# Reading a minibinder interface on a DUF2262 protein

The surface this binder covers is mostly a spread of beta strands, with a short loop and part of a helix beside them. It mixes aromatic and aliphatic side chains with acidic groups and accessible backbone. The target is a DUF2262 domain-containing protein from Eubacteriales Family XIII. Incertae Sedis, and its partner is a 67-residue minibinder.

Target sequence: MEKTITIDGNKFMLEEDGVYCGAYLGKMNVWGRDTDIVLETEEQIGEVIDKFVEKIAWLNDNRTAVLDVFMEENYDFIDFVNEEYNTEITEDDFRDALFVGNVYIFINGRNSEFSFDLDAEPDYLCGHLANMMISGRYEIEFGGLNG

Starting binder sequence: MSRSRFPITVKRDGEDIGYVGDAFTRPRAERGVEALRKEYPDAEVTLYEIVYDPERGNVVLRETVYN

Predicted starting complex, target first:
């Protein structure tokens, strides 16, 4: 099993211990930020690179769609933040604060798992992370708040 | 209806010291539990099965505590 691999000019390292043992960890640009990525597969890593790159490209191309799904369940945070911190943020301010904190992608043949956490700067999520789940057909689901 | 998530928490002396939230199958989550118990042998590791319900929020379907 190859210990390092380069994907779109980004170095990924095989984890040899811990929770992500057997996965490749690296960083890629997601929504303008250098973002932690976990790539896991039971196949040879070279066989899944194209599918992996496709998923990251999709995520970069679909920020608005992801945030629309998130906002359907969570726009109440706007009122909470405004009341708690005596501010006047808008929905656009809230959306602009959201970024991807990490990405997890598992690929094994036609089966895949694709998830990530949304975080906020400023911290309009009040210490929570928002789990987002993407199906193999690129259907977007809100998975709940963590913390 | 949302798919199940299998987050894992690690507590020591009642304090949260770790969290892993990205497993979507139980067998994979159980491998994470195994790794965390090895790393934190004196901690309480708890595996949850959670679904998100728009009306009720996070609904815990199962909770398994490993001591």
């Amino acid at each position: 099993m190859e210990k390092t691999i380069t994907i779109d000019g980004n170095k990924f390292m095989l984890e040899e211990d811990g929770v992500y043992c057997g996965a490749y960890l690296g960083k890629m640009n997601v929504w303008g930020r250098d973002t932690d990525i976990v790539l896991e597969t039971e196949e040879q890593i070279g066989e899944v690179i194209d599918k992996f790159v496709e998923k990251i490209a999709w995520l970069n191309d679909n920020r608005t769609a992801v945030l629309d799904v998130f906002m359907e369940e969570n726009y109440d945070f706007i009122d909470f933040v405004n009341e708690e911190y005596n501010t006047e943020i808008t929905e656009d301010d809230f959306r602009d604060a959201l970024f991807v904190g990490n990405v997890y992608i598992f690929i094994n043949g036609r089966n895949s798992e694709f998830s990530f956490d949304l975080d906020a700067e400023p911290d309009y999520l009040c210490g929570h992370l928002a789990n987002m789940m993407i199906s193999g057909r690129y259907e977007i689901e809100f998975g709940g708040l963590n913390g | 209806m949302s798919r199940s998530r299998f987050p894992i928490t690690v507590k020591r002396d009642g304090e949260d010291i770790g969290y892993v939230g990205d497993a979507f199958t139980r067998p994979r989550a159980e491998r994470g539990v195994e790794a965390l118990r090895k790393e934190y042998p004196d901690a309480e590791v708890t595996l949850y099965e959670i679904v998100y319900d728009p009306e009720r929020g996070n609904v815990v379907l199962r909770e398994t505590v490993y001591n």

All structures and outcomes here come from computation, with no affinity actually measured. Each candidate is compared with the baseline, the best design up to that point. Mutations are always in the binder, and target residues are labelled as such.

## 1. Gly18 to Arg and Asp22 to Leu

Gly18, in the second strand, has no lasting contact. Asp22, in the following loop, hydrogen-bonds to target Tyr20 and rests against target Tyr20 and Tyr104. The pair of mutations is predicted to be advantageous and enters the baseline.

Arg18 only grazes target Val19, while Leu22 settles against target Asn102 and Tyr104. Binder Arg5 loses its hydrogen bond to target Asn146. Leucine may suit this spot because it is cheaper to bury than a carboxylate, though neither mutation is tested alone.

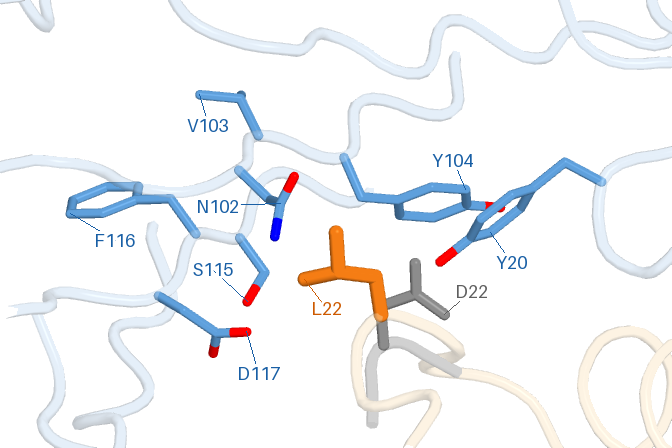
Asp22 to Leu near target Tyr20, Asn102 and Tyr104, with the old side chain gray, the new one orange and target residues blue. The close-ups each come from a single predicted structure, whose polar contacts are dashed; the description keeps to bonds found in a majority of the models.

## 2. Arg3 to Leu and Phe24 to Thr

Both positions lie in loops. Arg3 brushes target Met133, Ile134 and Glu141, and Phe24 lies against target Tyr104, Glu113, Ser115 and Met133. Computed binding goes down, so the baseline stays.

Leu3 meets target Met133, but Thr24 only skims target Tyr104, Glu113 and Ser115. Looser packing could be responsible, as could removing a positive charge near acidic residues.

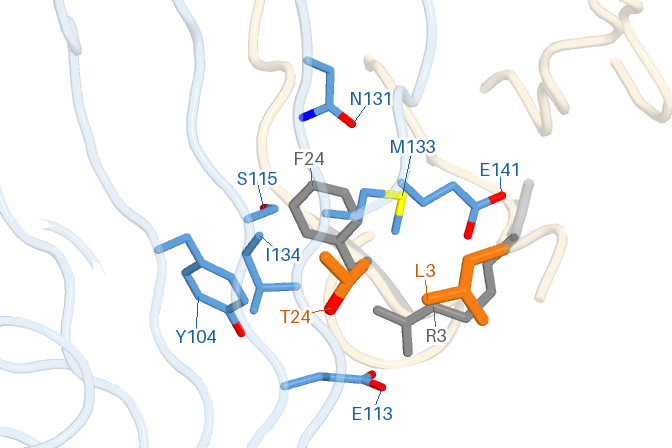
Phe24 to Thr and Arg3 to Leu, with target Tyr104, Glu113, Met133 and Glu141.

## 3. Ala23 to Leu

Loop residue Ala23 makes no consistent contact with the target. With leucine here, the design is predicted to bind better and becomes the baseline.

Leu23 reaches target Val19 and Tyr20, probably covering nonpolar surface that alanine is too short to bury. Next door, binder Leu22 adds contact with target Val103 and a backbone hydrogen bond to target Tyr20. Binder Arg3 also gains a salt bridge to target Glu113.

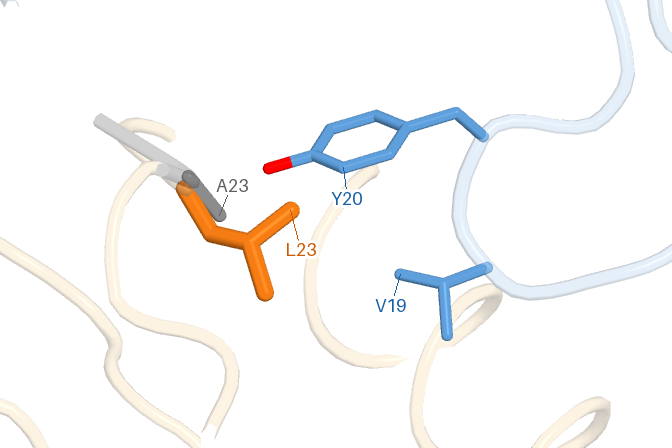
Ala23 to Leu beside target Val19 and Tyr20.

## 4. Arg5 to Ser and Pro54 to Tyr

Loop residue Arg5 leans on target Asn131 and hydrogen-bonds to the backbone of target Gly143. Pro54, in another loop, lightly touches target Glu73. Predicted affinity is much lower, and both mutations are dropped.

The binder cannot be placed reliably, so there are no new contacts to explain the loss.

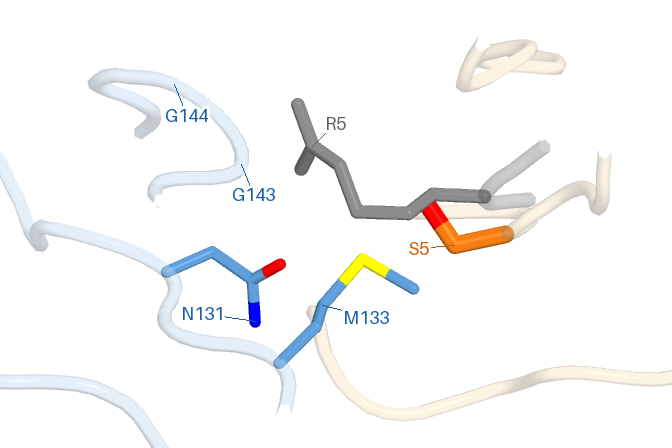
Arg5 to Ser, with target Asn131, Met133 and Gly143.

## 5. Leu22 to Phe and Asn58 to Asp

Leu22 now nestles among target Asn102, Val103, Tyr104, Ser115, Phe116 and Asp117. Asn58, in the fourth strand, hydrogen-bonds to the backbone of target Leu145. This candidate is predicted to bind far worse.

Phe22 retains only target Asn102, Tyr104 and Asp117, and Asp58 loses the hydrogen bond. Binder Tyr19 and Leu23 come away from target Leu129 and Tyr20, respectively. The ring may fit poorly, and aspartate lacks asparagine's side-chain donor; either could matter.

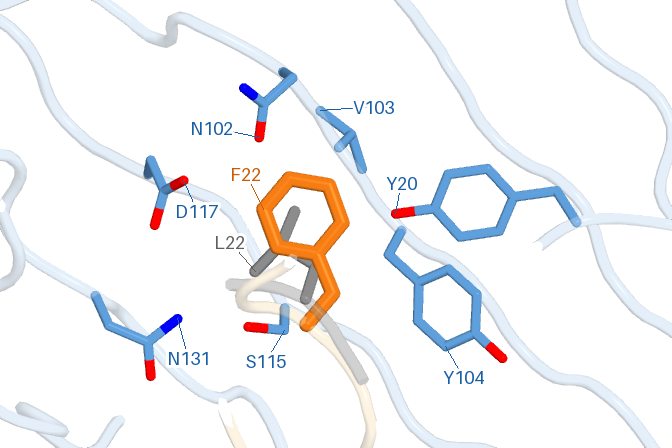
Leu22 to Phe among target Asn102, Tyr104, Ser115 and Asp117.

## 6. Ser2 to Arg and Arg5 to Gln

In the N-terminal loop, Ser2 just reaches target Glu141, while Arg5 engages target Asn131 and Gly143. Together the mutations are expected to hurt, and neither is kept.

Arg2 forms a salt bridge with target Glu141 and a hydrogen bond to the backbone of target Phe142. Gln5 hydrogen-bonds to target Asn131 and Gly143 and touches target Met133. Binder Val20 leaves target Tyr20, but the largely favorable-looking contacts do not explain the result.

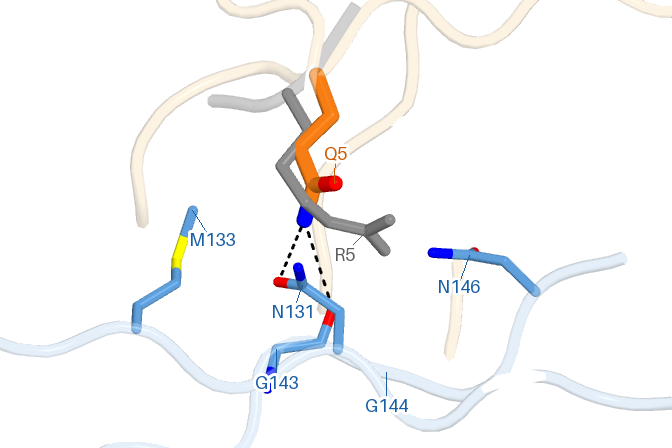
Arg5 to Gln near target Asn131, Met133 and Gly143.

## 7. Phe24 to Pro and Arg28 to Leu

Phe24 covers target Tyr104, Ser115 and Met133. Arg28, in the helix, forms a salt bridge with target Glu40 and hydrogen-bonds to the backbone of target Val19 and Tyr20. Computed binding goes down sharply, leaving the baseline unchanged.

No trustworthy bound arrangement emerges. Leucine cannot reproduce arginine's polar interactions, a plausible cause that this pair alone cannot establish.

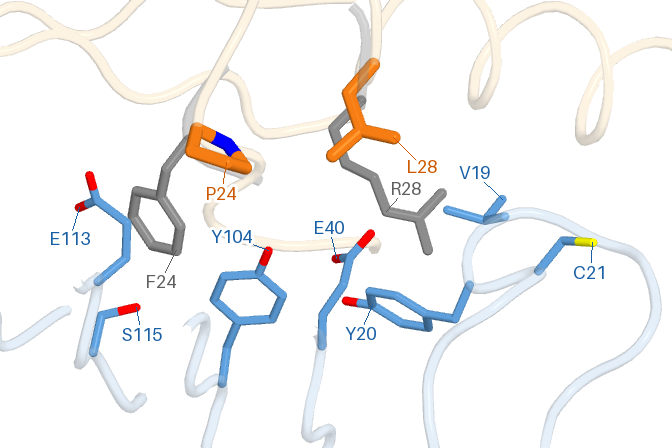
Phe24 to Pro and Arg28 to Leu, with target Val19, Tyr20, Glu40 and Tyr104.

## 8. Pro54 to His

Pro54 has only glancing contact with Glu73, on a target helix. The mutation is predicted to be damaging, so proline remains.

His54 does hydrogen-bond to target Glu73, but binder Leu22 loses contact with target Ser115. Perhaps proline's rigidity shapes the loop in a way that is worth more than the added bond.

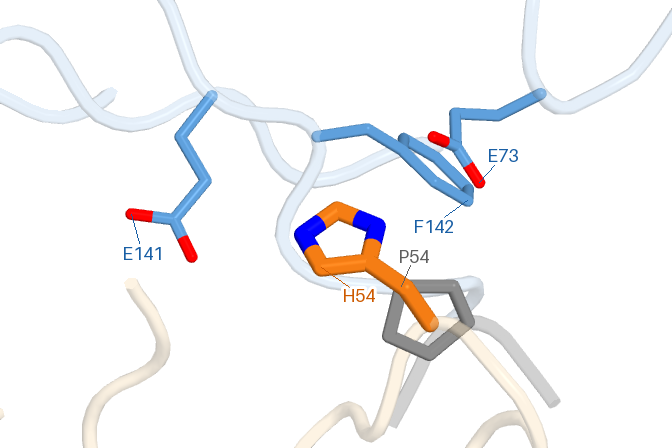
Pro54 to His beside target Glu73, Glu141 and Phe142.

## 9. Arg5 to His and Phe24 to Pro

Arg5 contacts target Asn131 and the backbone of target Gly143, and Phe24 sits on target Tyr104, Ser115 and Met133. Predicted affinity is higher, and both mutations carry forward.

His5 stays against target Asn131 and hydrogen-bonds to target Asn146, while Pro24 rests on target Tyr104 and Glu113. Binder Leu22 switches its backbone hydrogen bond from target Tyr20 to target Ser115, and binder Ser2 and Arg3 engage target Glu141. Proline may stiffen the loop in a useful shape, though the credit cannot be divided. Its presence here also points to the loss of Arg28 as the likelier problem in candidate 7.

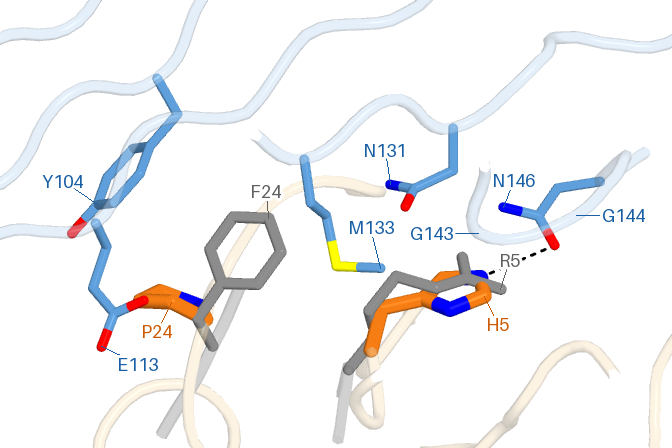
Arg5 to His and Phe24 to Pro, with target Tyr104, Glu113, Asn131 and Asn146.

## 10. Tyr19 to Gln

Tyr19, in the second strand, lies against target Leu129. The glutamine variant is predicted to bind worse and is set aside.

Gln19 finds no stable partner. A flexible polar amide is probably a poor substitute for a broad ring against leucine's hydrocarbon surface.

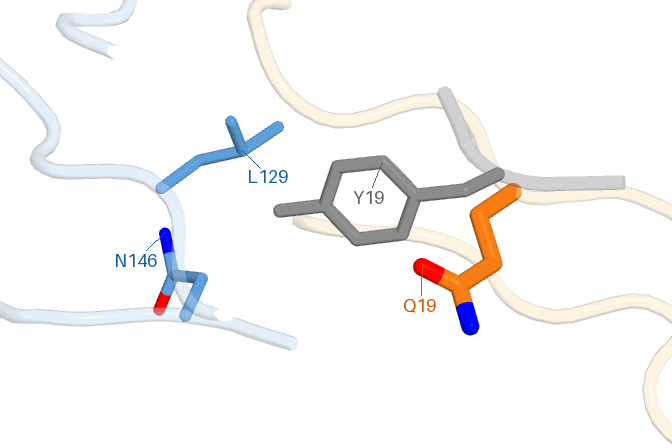
Tyr19 to Gln near target Leu129 and Asn146.

## 11. Tyr19 to Ser and Leu23 to Ser

Tyr19 touches target Leu129, and Leu23 now contacts target Tyr20 and Tyr104. The two serines are predicted to be severely damaging.

Neither holds on to the target, and binder Leu22 loses its backbone bond to target Ser115. Small polar side chains likely leave both hydrophobic patches uncovered, although each mutation's share is unknown.

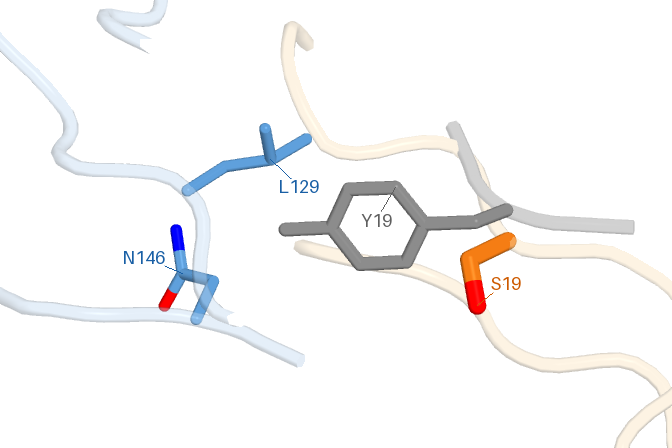
Tyr19 to Ser, with target Leu129 and Asn146.

## 12. Asn58 to Leu

Asn58 ties the fourth strand to the backbone of target Leu145. Swapping it for leucine is expected to hurt, and the baseline holds.

Leu58 rests on target Gly144 but makes no hydrogen bond. Binder Arg3 and Tyr19 also slip from target Met133 and Leu129, respectively. Since leucine is close to asparagine in size, the missing amide is the likely issue.

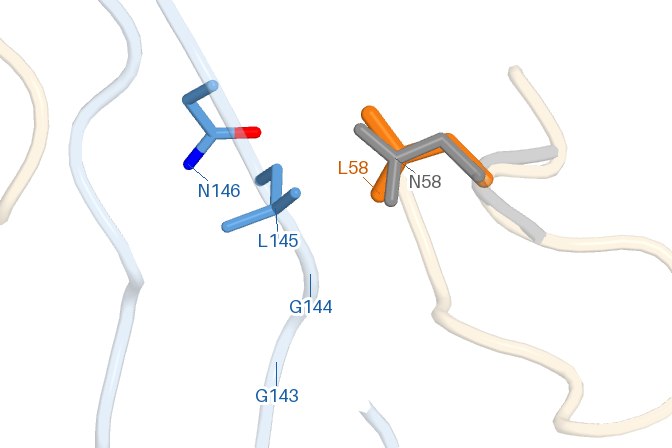
Asn58 to Leu alongside target Gly144, Leu145 and Asn146.

## 13. Asp13 to Gly and Ile50 to Ala

Loop residue Asp13 has no regular target partner, and Ile50, in the third strand, only brushes target Asn146. Predicted affinity is lower, so neither mutation stays.

Contacts at both positions are essentially unchanged and offer no explanation. Elsewhere, binder Pro54 loses target Glu73 while binder Arg3 gains a salt bridge to target Glu141. An effect on the binder's own fold is possible.

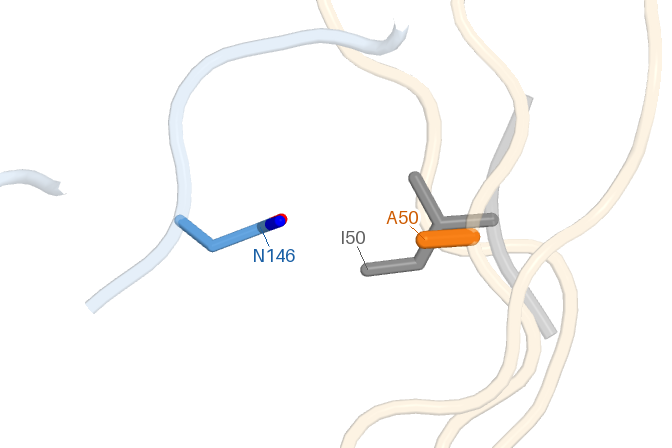
Ile50 to Ala near target Asn146.

## 14. Ser2 to Asp

Ser2 sits against target Glu141. With aspartate in its place, computed binding goes down, and serine is retained.

Asp2 brings a negative charge close to that glutamate, making repulsion between the two carboxylates the simplest interpretation.

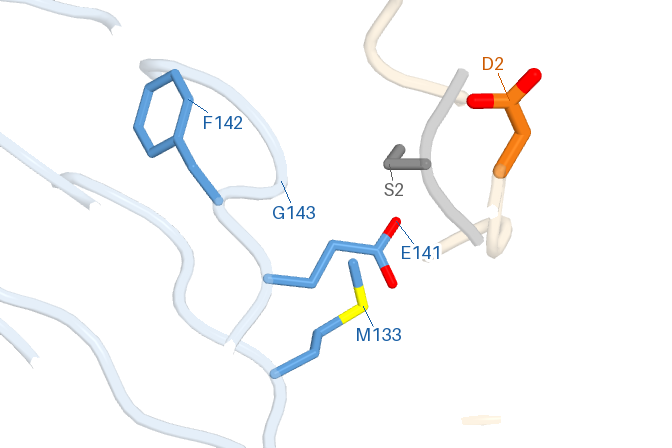
Ser2 to Asp, with target Met133, Glu141 and Phe142.

## 15. His5 to Arg and Asn58 to Leu

His5 touches target Asn131 and hydrogen-bonds to target Asn146, while Asn58 bonds to the backbone of target Leu145. The combination is predicted to bind worse than the baseline.

Arg5 hydrogen-bonds to target Asn131 and reaches target Met133, and Leu58 again lies on target Gly144. Both earlier hydrogen bonds are gone. Because Leu58 is unfavorable by itself, this says little about arginine versus histidine.

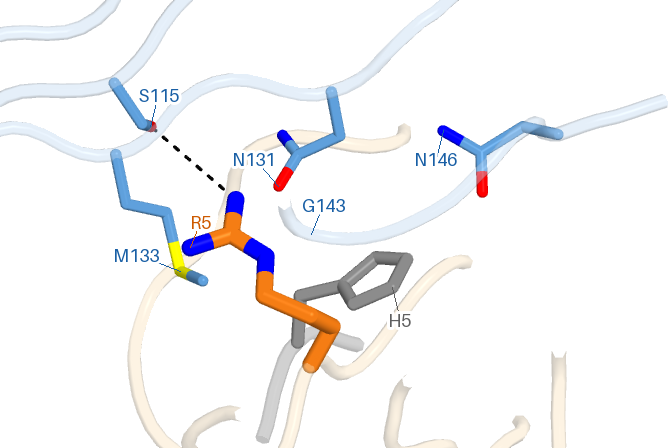
His5 to Arg among target Asn131, Met133 and Asn146.

## 16. Tyr52 to Gln and Asn58 to Leu

Tyr52, in the third strand, hydrogen-bonds to target Glu73 and lies across target Phe142, Gly143 and Gly144. Asn58 holds the adjacent backbone at target Leu145. Predicted affinity is far lower.

Gln52 keeps only target Phe142, Leu58 hardly reaches target Leu145, and binder Pro54 parts from target Glu73. The drop exceeds that for Leu58 alone, suggesting that Tyr52 matters. Glycines leave the backbone open to a flat ring, and tyrosine adds a hydroxyl for the nearby carboxylate.

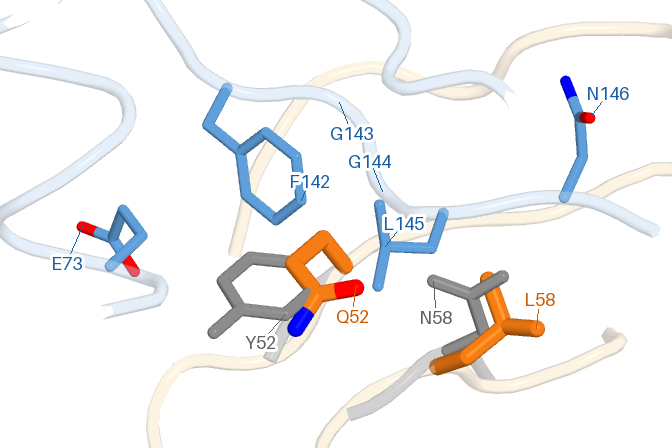
Tyr52 to Gln and Asn58 to Leu, with target Glu73, Phe142, Gly144 and Leu145.

## 17. Arg28 to Asp

Arg28 pairs with target Glu40 and hydrogen-bonds to the backbone of target Val19. Reversing its charge is expected to hurt badly.

Asp28 makes no lasting contact, and binder Arg3, Leu22 and Leu23 each lose an interaction too. This single mutation suggests that a long, positive side chain facing target Glu40 helps seat the wider interface, whereas a short acidic one may be repelled.

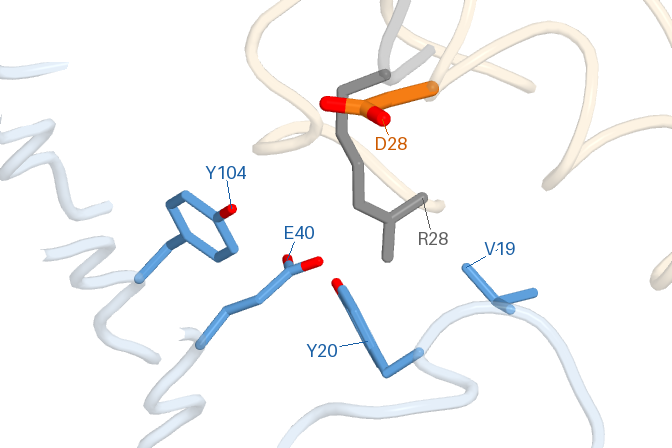
Arg28 to Asp near target Val19, Tyr20 and Glu40.

## 18. Leu22 to Phe and Arg28 to Ser

Leu22 occupies the strand surface around target Tyr104 and Ser115, and Arg28 links to target Val19 and Glu40. Computed binding falls steeply, and the baseline stands.

The binder's position is too uncertain to read contacts from. Added bulk at position 22 and the removal of arginine's charge are both plausible causes.

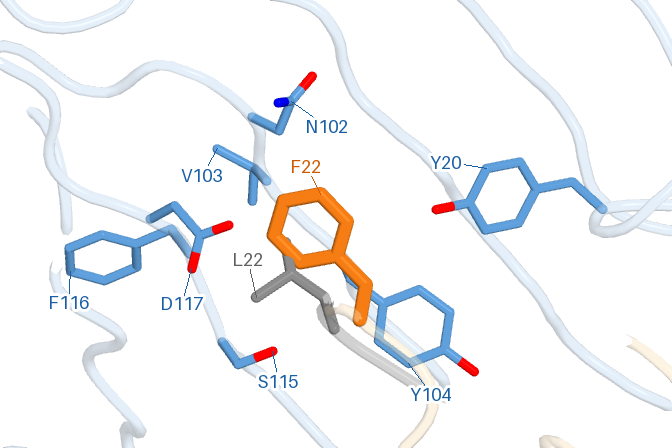
Leu22 to Phe, with target Asn102, Tyr104, Ser115 and Phe116.

## 19. His5 to Thr and Pro54 to Tyr

His5 engages target Asn131 and Asn146, and Pro54 now rests on target Glu73. This candidate is predicted to bind much worse and is not kept.

Thr5 touches target Met133 instead, and Tyr54 merely grazes target Glu141. Binder Ser2 and Tyr52 lose their packing against target Glu141 and Glu73, respectively. Threonine may be too short, or tyrosine may disturb the loop; as in candidate 4, the two positions cannot be separated.

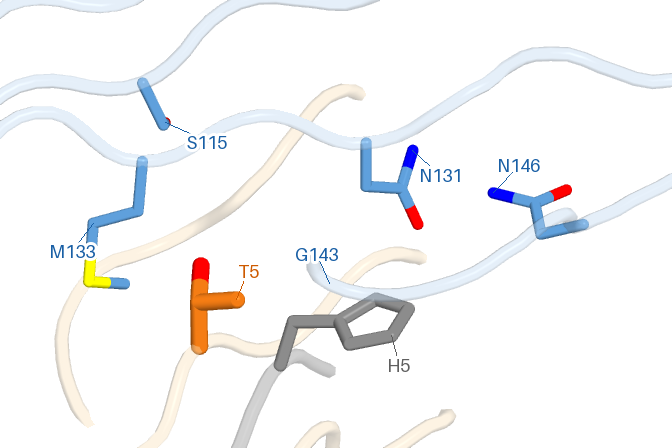
His5 to Thr near target Asn131, Met133 and Asn146.

## What this target wants from a binder

The best design overall is candidate 9, which is predicted to bind far better than the start. It carries Gly18 to Arg, Asp22 to Leu, Ala23 to Leu, Arg5 to His and Phe24 to Pro.

Final binder sequence: MSRSHFPITVKRDGEDIRYVGLLPTRPRAERGVEALRKEYPDAEVTLYEIVYDPERGNVVLRETVYN

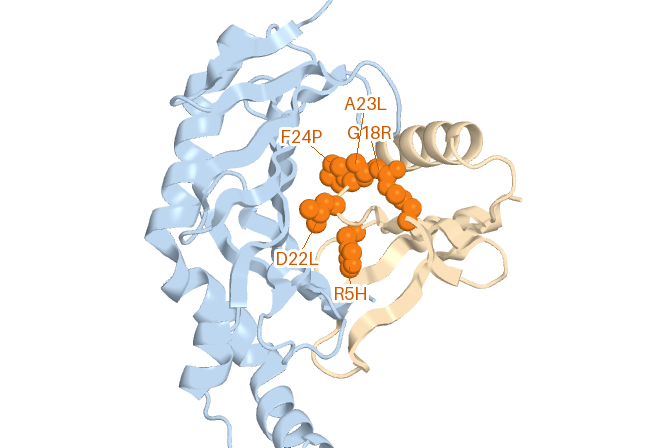
The final complex, with the target pale blue, the binder pale orange and side chains that differ from the start as orange spheres.

The predictions favor a nonpolar binder loop, with Leu22 on the strands around target Tyr104 and Ser115, Leu23 against target Tyr20 and Tyr104, and Pro24 alongside. Nearby, they favor the ring of binder Tyr19 on target Leu129.

Around that patch, they favor specific polar partners: binder Arg28 for target Glu40, binder Tyr52 for target Glu73 and the glycine pair, and the amide of binder Asn58 for the backbone of target Leu145. Binder His5 supplies a hydrogen bond to target Asn146, though its benefit is seen only together with Pro24.

The predictions argue against acidic side chains at binder positions 2 and 28, smaller polar replacements for the hydrophobic contacts, and exchanging Pro54 for an aromatic residue. Phenylalanine at position 22 is also suspect, although it never appears as a lone mutation. Extra hydrogen bonds and salt bridges do not reliably raise computed binding, so each is best weighed against the packing lost elsewhere.